User: The target is the C-terminal domain-like region of an Activator of Hsp90 ATPase homologue 1/2 protein from Verrucomicrobiae, and the binder is a 63-residue minibinder.

Target sequence: MNAVAPHEILSSRLLNHPREQVFEAFSDPARLTLWFGPAGFTSTFETFDFRPGGEWVFVFHGPNGVDHPNRSRFVEVVRPACIVYDHVVPPRFRMTMTLEEEAGGTRLTWRMAFEAASLCEALKGVCVPANEENFDRLEAQLSRS

Starting binder: LKYMPDAILEFKSEAEDNGVKVRIYRATKDGKEYKLILVEDSEGLYAYMIDSNNKLVFIERLR

Predicted structure:
């Protein structure tokens, strides 16, 4: 669990909310569009089939009106503990999200496994801060409940 | 490259594994430093431009 391979990035955050509440922030496209993605972007979900084998197809709408198509495929969905998906357009990676009870809250862990170690190393400087920013927005969203 | 034709590019490294080739350049434009990452596989060539604050500027498929 704590080991990180050369092709992997591991980010985690202790959230002061129960696992079920944290999990539901991922399970609903209406909630996802409120916090998930680059700062200043909006999103439109074409498909969100939240089950093993389901497709996740959406577009990020940039602040300059440029659209960025995105596609992933869910591999595992185990409520309230685990979500795994494959990001199937570049940059390609498998995301493993785990939610573990810790200190009365939830330890959320994002493990990104890239298709090559050199790709992971090249993108790490971007991905690590971006994951932390996503966790910040997720915390803010959860506090509004 | 097309995105920054007047940028000065300095090759930094190249690696290939699992059928993926990654090339990294330091790019300089108007006194600002960027990292250009080219990712190539059998299906295409993609460019990632990253600014000095480690923010992604753009991703584009080149071929």

Where does it sit?

Expert: Its strands lie against a target helix bearing S118, L119, A122, L123 and V126. Around this largely nonpolar patch are the target's P90, P91 and charged R92, E115 and E133. Every structure and binding outcome here comes from a computer prediction, with nothing measured.

User: The first step swaps binder residues D17S and F58Y. D17, on strand 1, rests against target A116, while F58, on strand 5, has no stable contact. What happens?

Expert: Predicted affinity rises, making this the incumbent, the design that further swaps build on. S17 hydrogen-bonds to target S118 and the backbone of A117 and S118, and binder V20 gains a backbone bond to S118. Y58 only grazes target H68. Serine's small hydroxyl probably suits the start of the helix, though the swaps share the credit.

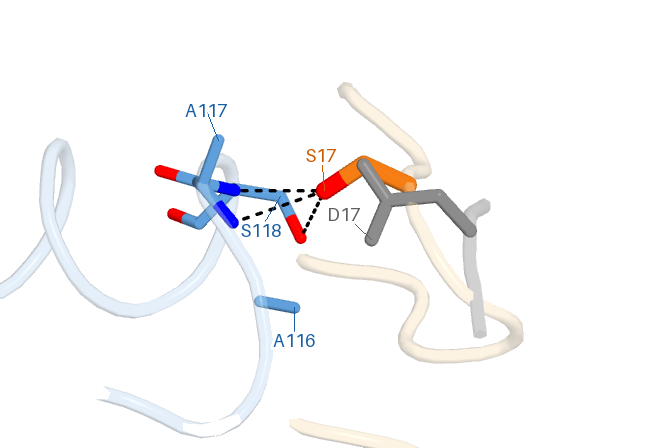
D17S near target A116, A117 and S118, with the old side chain gray, the new one orange and target residues blue. The close-ups each come from a single predicted structure, whose polar contacts are dashed; the discussion ignores those that don't recur across predictions.

User: What about E43Q? This binder loop glutamate forms a salt bridge with target R92.

Expert: Predicted affinity holds about level, and the incumbent stays. Q43 hydrogen-bonds to R92 instead, so a negative charge seems dispensable here.

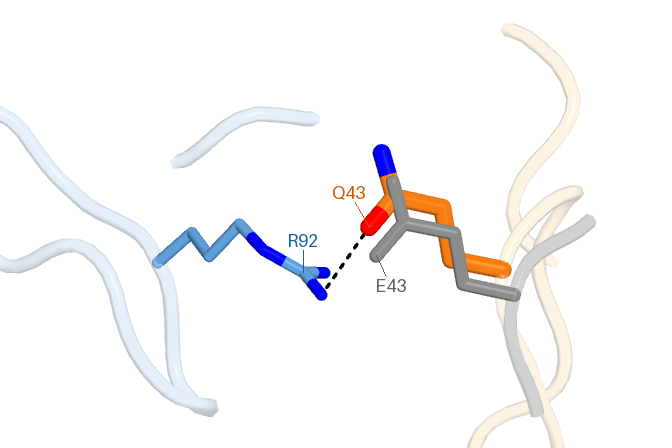
E43Q beside target R92.

User: And S17N with K55E? S17 bonds to target A117 and S118, and K55, in a binder loop, pairs with target E133.

Expert: Predicted affinity falls sharply, so neither is kept. N17 touches A116 and still bonds to S118, but the bonds to the target backbone go, as does binder V20's bond to S118. E55 loses the salt bridge and may be repelled by E133. Either swap could be responsible.

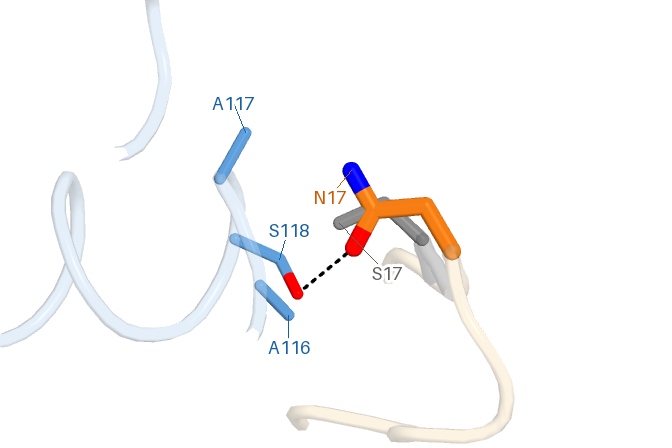
S17N with target A116, A117 and S118.

User: Suppose K55R comes with V57L. K55 has that bridge to E133, and V57, on strand 5, brushes target N64 and H68.

Expert: The pair lifts predicted affinity and joins the incumbent. R55 keeps the bridge, and L57 makes the same light contacts as valine. Arginine's broad charged group may engage E133 better, but the contacts show no clear cause.

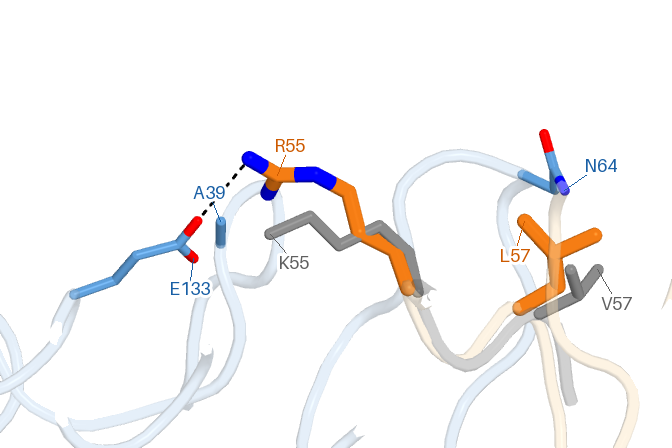
K55R and V57L with target A39, N64 and E133.

User: How does Y48V fare? The tyrosine, on strand 4, lies against target P91 and L123.

Expert: Predicted affinity rises, and V48 is carried forward. It keeps the L123 contact, while binder Y46 takes over P91, R55 reaches target A39 and L56 meets target F41. Contacts with target E115 and G125 lapse. Valine is well suited to strands, and its smaller size plausibly lets its neighbours settle against the target.

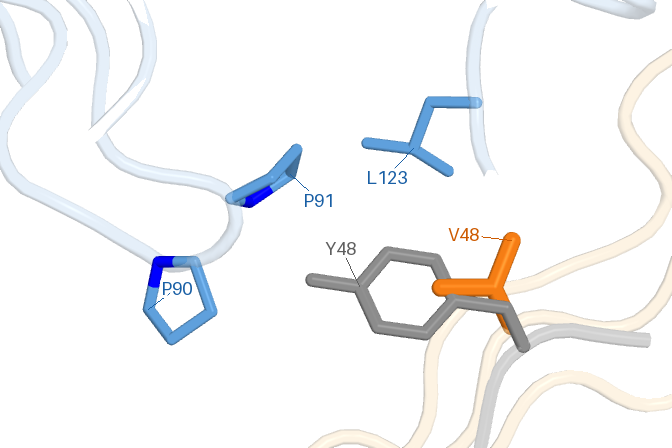
Y48V near target P90, P91 and L123.

User: What do R23K and L45E do? These residues, on strands 2 and 4, have no lasting hold on the target.

Expert: They leave predicted affinity essentially unchanged and are set aside. Neither new side chain engages the target, which probably explains the tolerance.

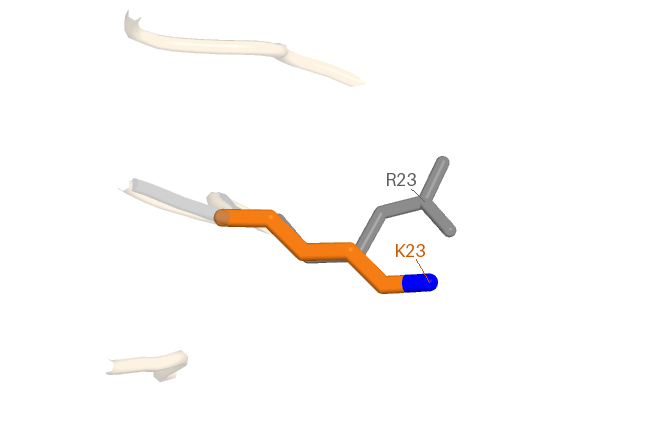
R23K, with no target residue close enough to draw.

User: Take A15T and S17E, both on strand 1. A15 skims target S118, and S17 bonds to A117 and S118.

Expert: Here predicted affinity falls, and the incumbent stands. T15 leans on S118. E17 touches A116 and bonds to the A117 backbone, but both it and binder V20 lose their bonds to S118. Glutamate may be too long for serine's niche, although T15 could contribute.

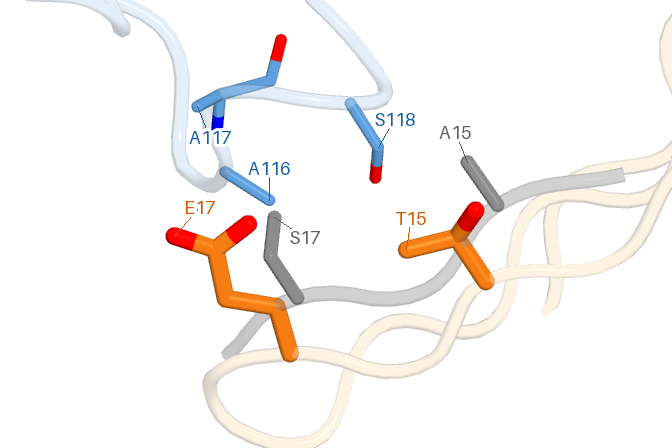
S17E and A15T with target A116, A117 and S118.

User: Now A7P, E43R and L45E together. Binder loop residue A7 and strand residue L45 are free of the target, while E43 lies against R92 and pairs with its charge.

Expert: Predicted affinity rises, and all three enter the incumbent. R43 stays against R92 despite their like charges and forms a salt bridge with target E115. Binder V22 and I24 gain contact with target A122. The new bridge is a plausible cause, since P7 and E45 make no steady contact, but proline could also help by stiffening its loop.

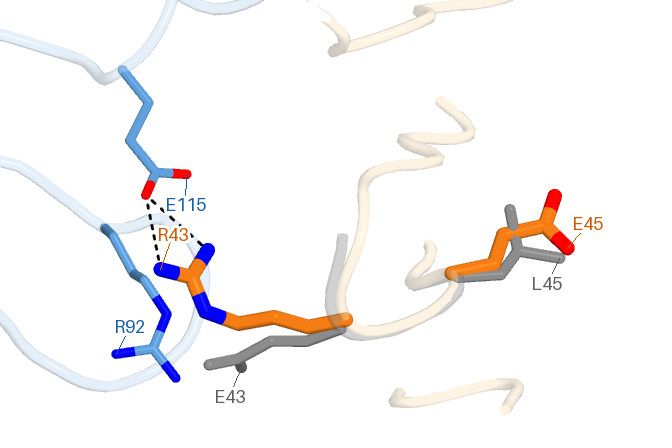
E43R and L45E with target R92 and E115.

User: What of N18H with R61I? Binder loop residue N18 bonds to the target's E115 backbone and touches A116. R61, on strand 5, has no regular partner.

Expert: There is little change in predicted affinity, and the incumbent remains. H18 only brushes E115 and A116, while I61 finds target P90. A loss and a gain may cancel, or both may matter little.

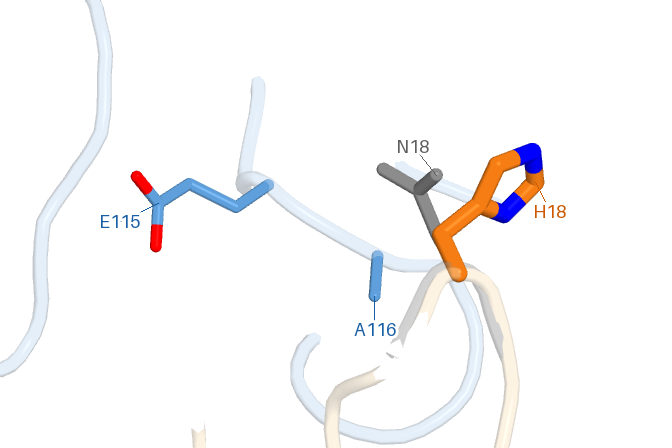
N18H beside target E115 and A116.

User: Consider A15H, V22N and V39G. A15 skims target S118, V22 on strand 2 covers S118 and A122, and V39 on strand 3 meets L119.

Expert: Predicted affinity falls steeply, and the swaps are dropped. The prediction cannot place the binder reliably, so no new contacts can be described. Losing both valines probably strips nonpolar cover from the helix, and glycine may weaken the sheet, but the blame cannot be divided.

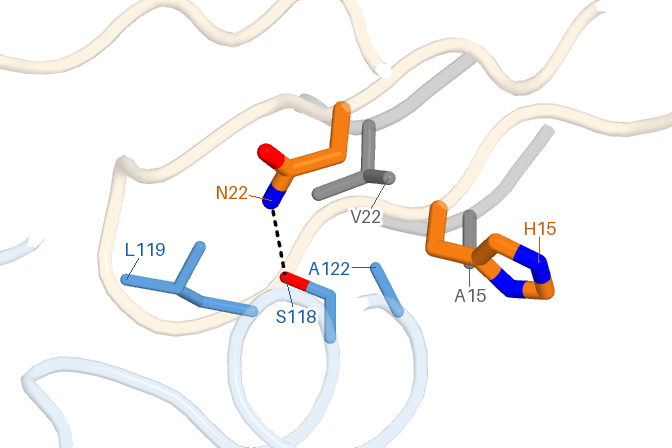
V22N and A15H with target S118, L119 and A122.

User: And Y3L, V20R and I59S? Binder loop residue Y3 touches target V66. V20, on strand 2, touches A116 and bonds through its backbone to S118. I59, on strand 5, has a backbone bond to H68.

Expert: The result is a large fall in predicted affinity, so the incumbent is retained. L3 leaves V66, R20 forms a salt bridge with E115, and S59 shifts to target P90. Both V20's former bond and S17's bonds to S118 vanish. That disruption may outweigh the new bridge, though no swap is tested alone.

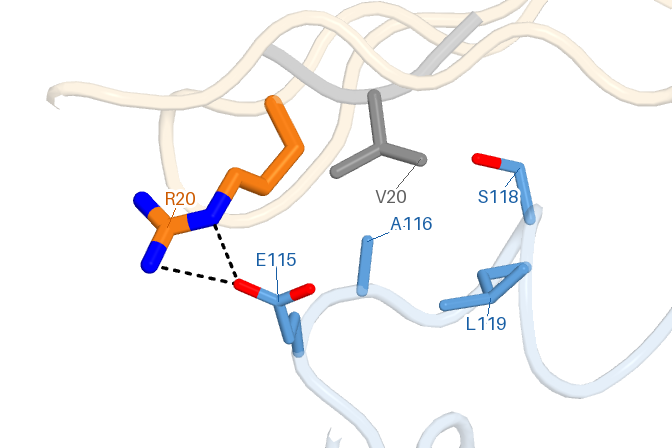
V20R among target E115, A116, S118 and L119.

User: What does I50K do by itself? The isoleucine, on strand 4, sits against target V126.

Expert: Predicted affinity falls a long way, and I50 stays. Lysine still reaches V126, but binder I24, L56 and Y58 lose contact with target A122, P38 and V66, respectively. A flexible, charged side chain probably fits this nonpolar spot poorly and unsettles the wider interface.

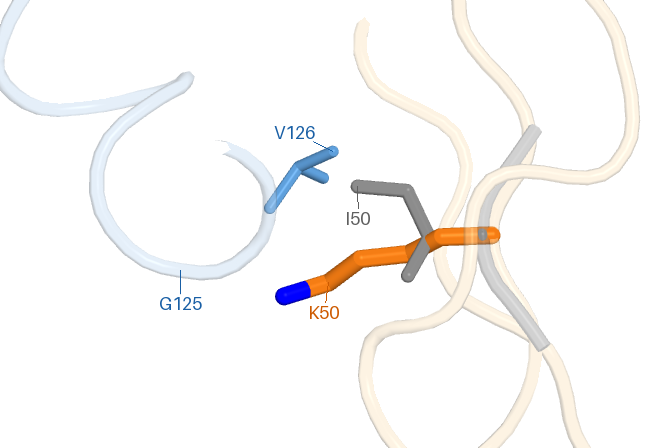
I50K near target G125 and V126.

User: How about R43V and R55L? R43 touches target R92 and bridges to E115, while R55 touches A39 and bridges to E133.

Expert: Predicted affinity falls, leaving the incumbent in place. V43 makes only faint contact with R92, and L55 has no stable partner. Binder D41 regains its original salt bridge with R92, which apparently does not make up for losing the arginines' bridges.

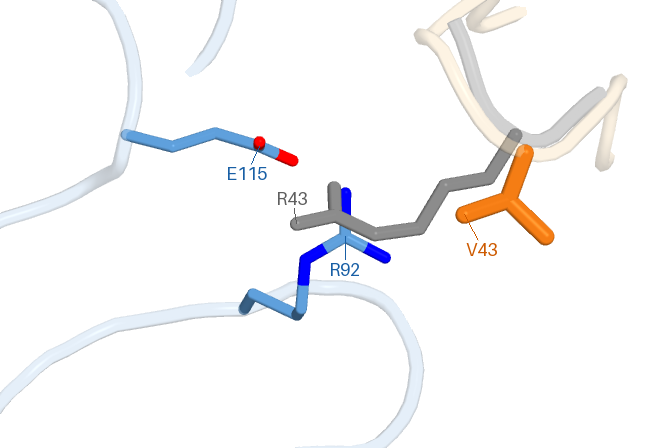
R43V with target R92 and E115.

User: Then E16D with L56G? E16, on strand 1, grazes target S118, and L56, in a binder loop, nestles against P38 and F41.

Expert: A steep fall in predicted affinity rules the pair out. D16 still grazes S118, while G56 only brushes F41 and V126. Binder S17, N18 and V22 also lose some contact. Removing leucine's nonpolar bulk is the likelier cause, though D16 might disturb its neighbour S17.

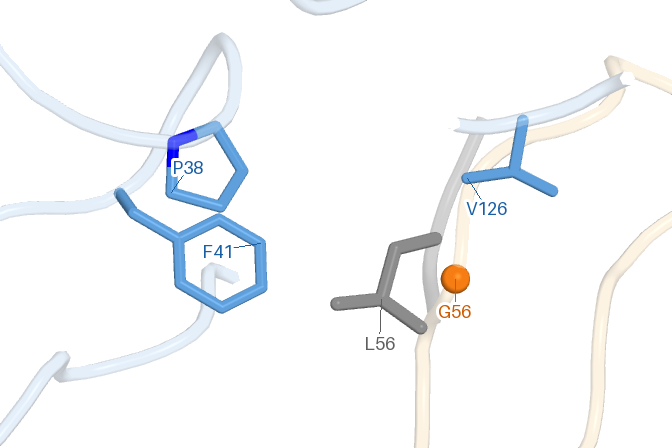
L56G near target P38, F41 and V126.

User: What happens with E16Q and Y58L? E16 has that light touch on S118, and Y58 rests on target V66.

Expert: Predicted affinity stays about where it is, and so does the incumbent. Q16 grazes S118, and L58 trades V66 for glancing contact with target N64 and H68. Neither the charge at 16 nor the ring at 58 appears essential.

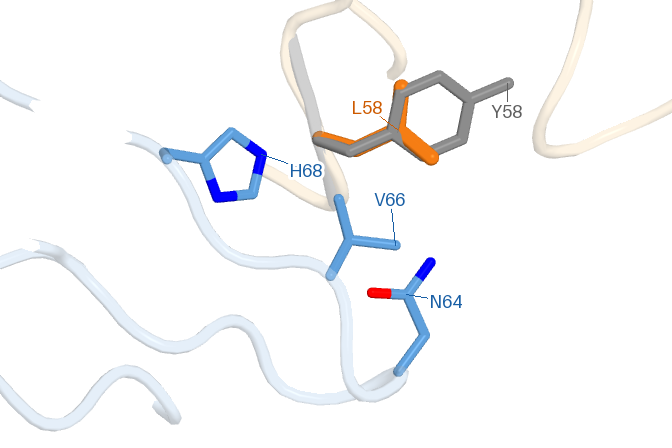
Y58L with target N64, V66 and H68.

User: Suppose S17N comes with V22S. S17 bonds to target A117 and S118, and V22 covers S118 and A122.

Expert: Predicted affinity falls with these, and neither is adopted. N17 touches A116 and keeps only part of serine's bonding. S22 bonds to the S118 backbone but gives up A122. Both a poorer fit at 17 and lost nonpolar contact at 22 could explain it.

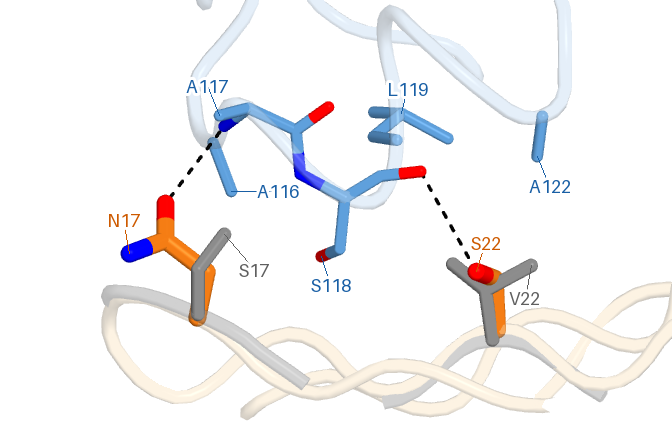
S17N and V22S with target A116, A117, S118, L119 and A122.

User: And Y46I with R55N? Y46, on strand 4, lies against target P90 and P91, while R55 touches A39 and pairs with E133.

Expert: Predicted affinity falls heavily, and the incumbent holds. I46 still touches both prolines, but N55 loses its partners, and binder V48 and L56 slip off target L123 and P38. Losing the positive charge is a likely factor, as in the other declines involving position 55, though tyrosine's ring may matter too.

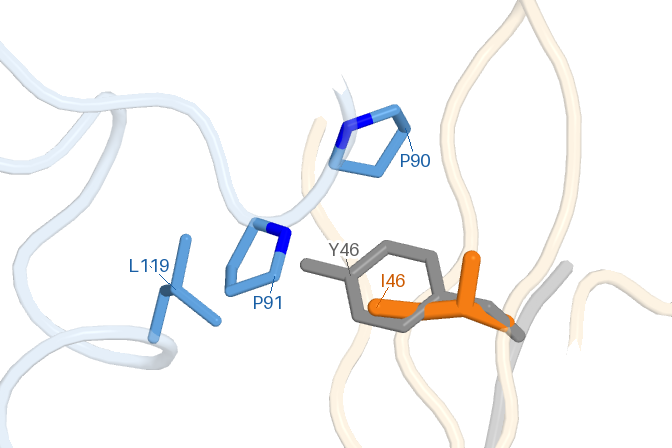
Y46I near target P90, P91 and L119.

User: Which design comes out best overall?

Expert: The one carrying A7P, D17S, E43R, L45E, Y48V, K55R, V57L and F58Y. Its predicted affinity is far above the starting design's, and its interface is modelled with confidence.

Final binder: LKYMPDPILEFKSEAESNGVKVRIYRATKDGKEYKLILVEDSRGEYAVMIDSNNRLLYIERLR

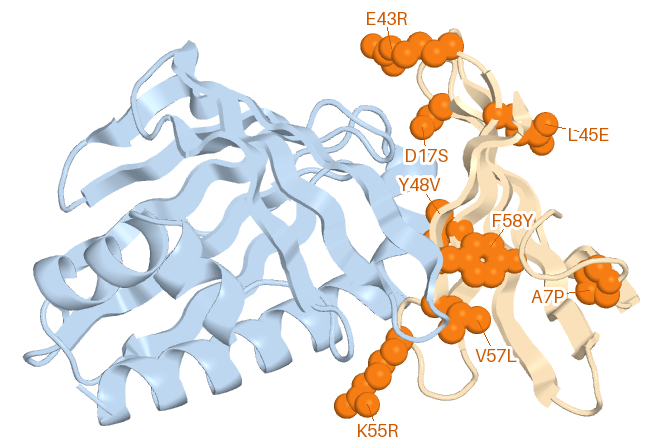
The whole final complex, with the target pale blue, the binder pale orange and side chains that differ from the start as orange spheres.

User: So what does this target want from a binder?

Expert: The predictions favor a nonpolar sheet face against the target helix, with binder V22, I24 and I37 at A122, V39 at L119, V48 at L123 and I50 at V126. Single swaps give the clearest evidence: valine beats tyrosine at 48, and isoleucine far outdoes lysine at 50. Nearby, the best design sets Y46 against the target's P90 and P91, and L56 against P38 and F41.

Around that core, the predictions favor a small hydrogen-bonding serine at binder position 17 for target A117 and S118, supported by the backbone of V20. They also favor a positive residue at 55 for E133, and arginine at 43 within reach of E115. These preferences rest on combined swaps and are less certain. Binder positions 16, 18, 23, 45, 58 and 61 appear more forgiving.

The changes to avoid, going by the predictions, are a charge at 50, polar residues or glycine in place of the nonpolar contacts at 22, 39 and 56, larger side chains at 17 or 20, and loss of the positive charge at 55.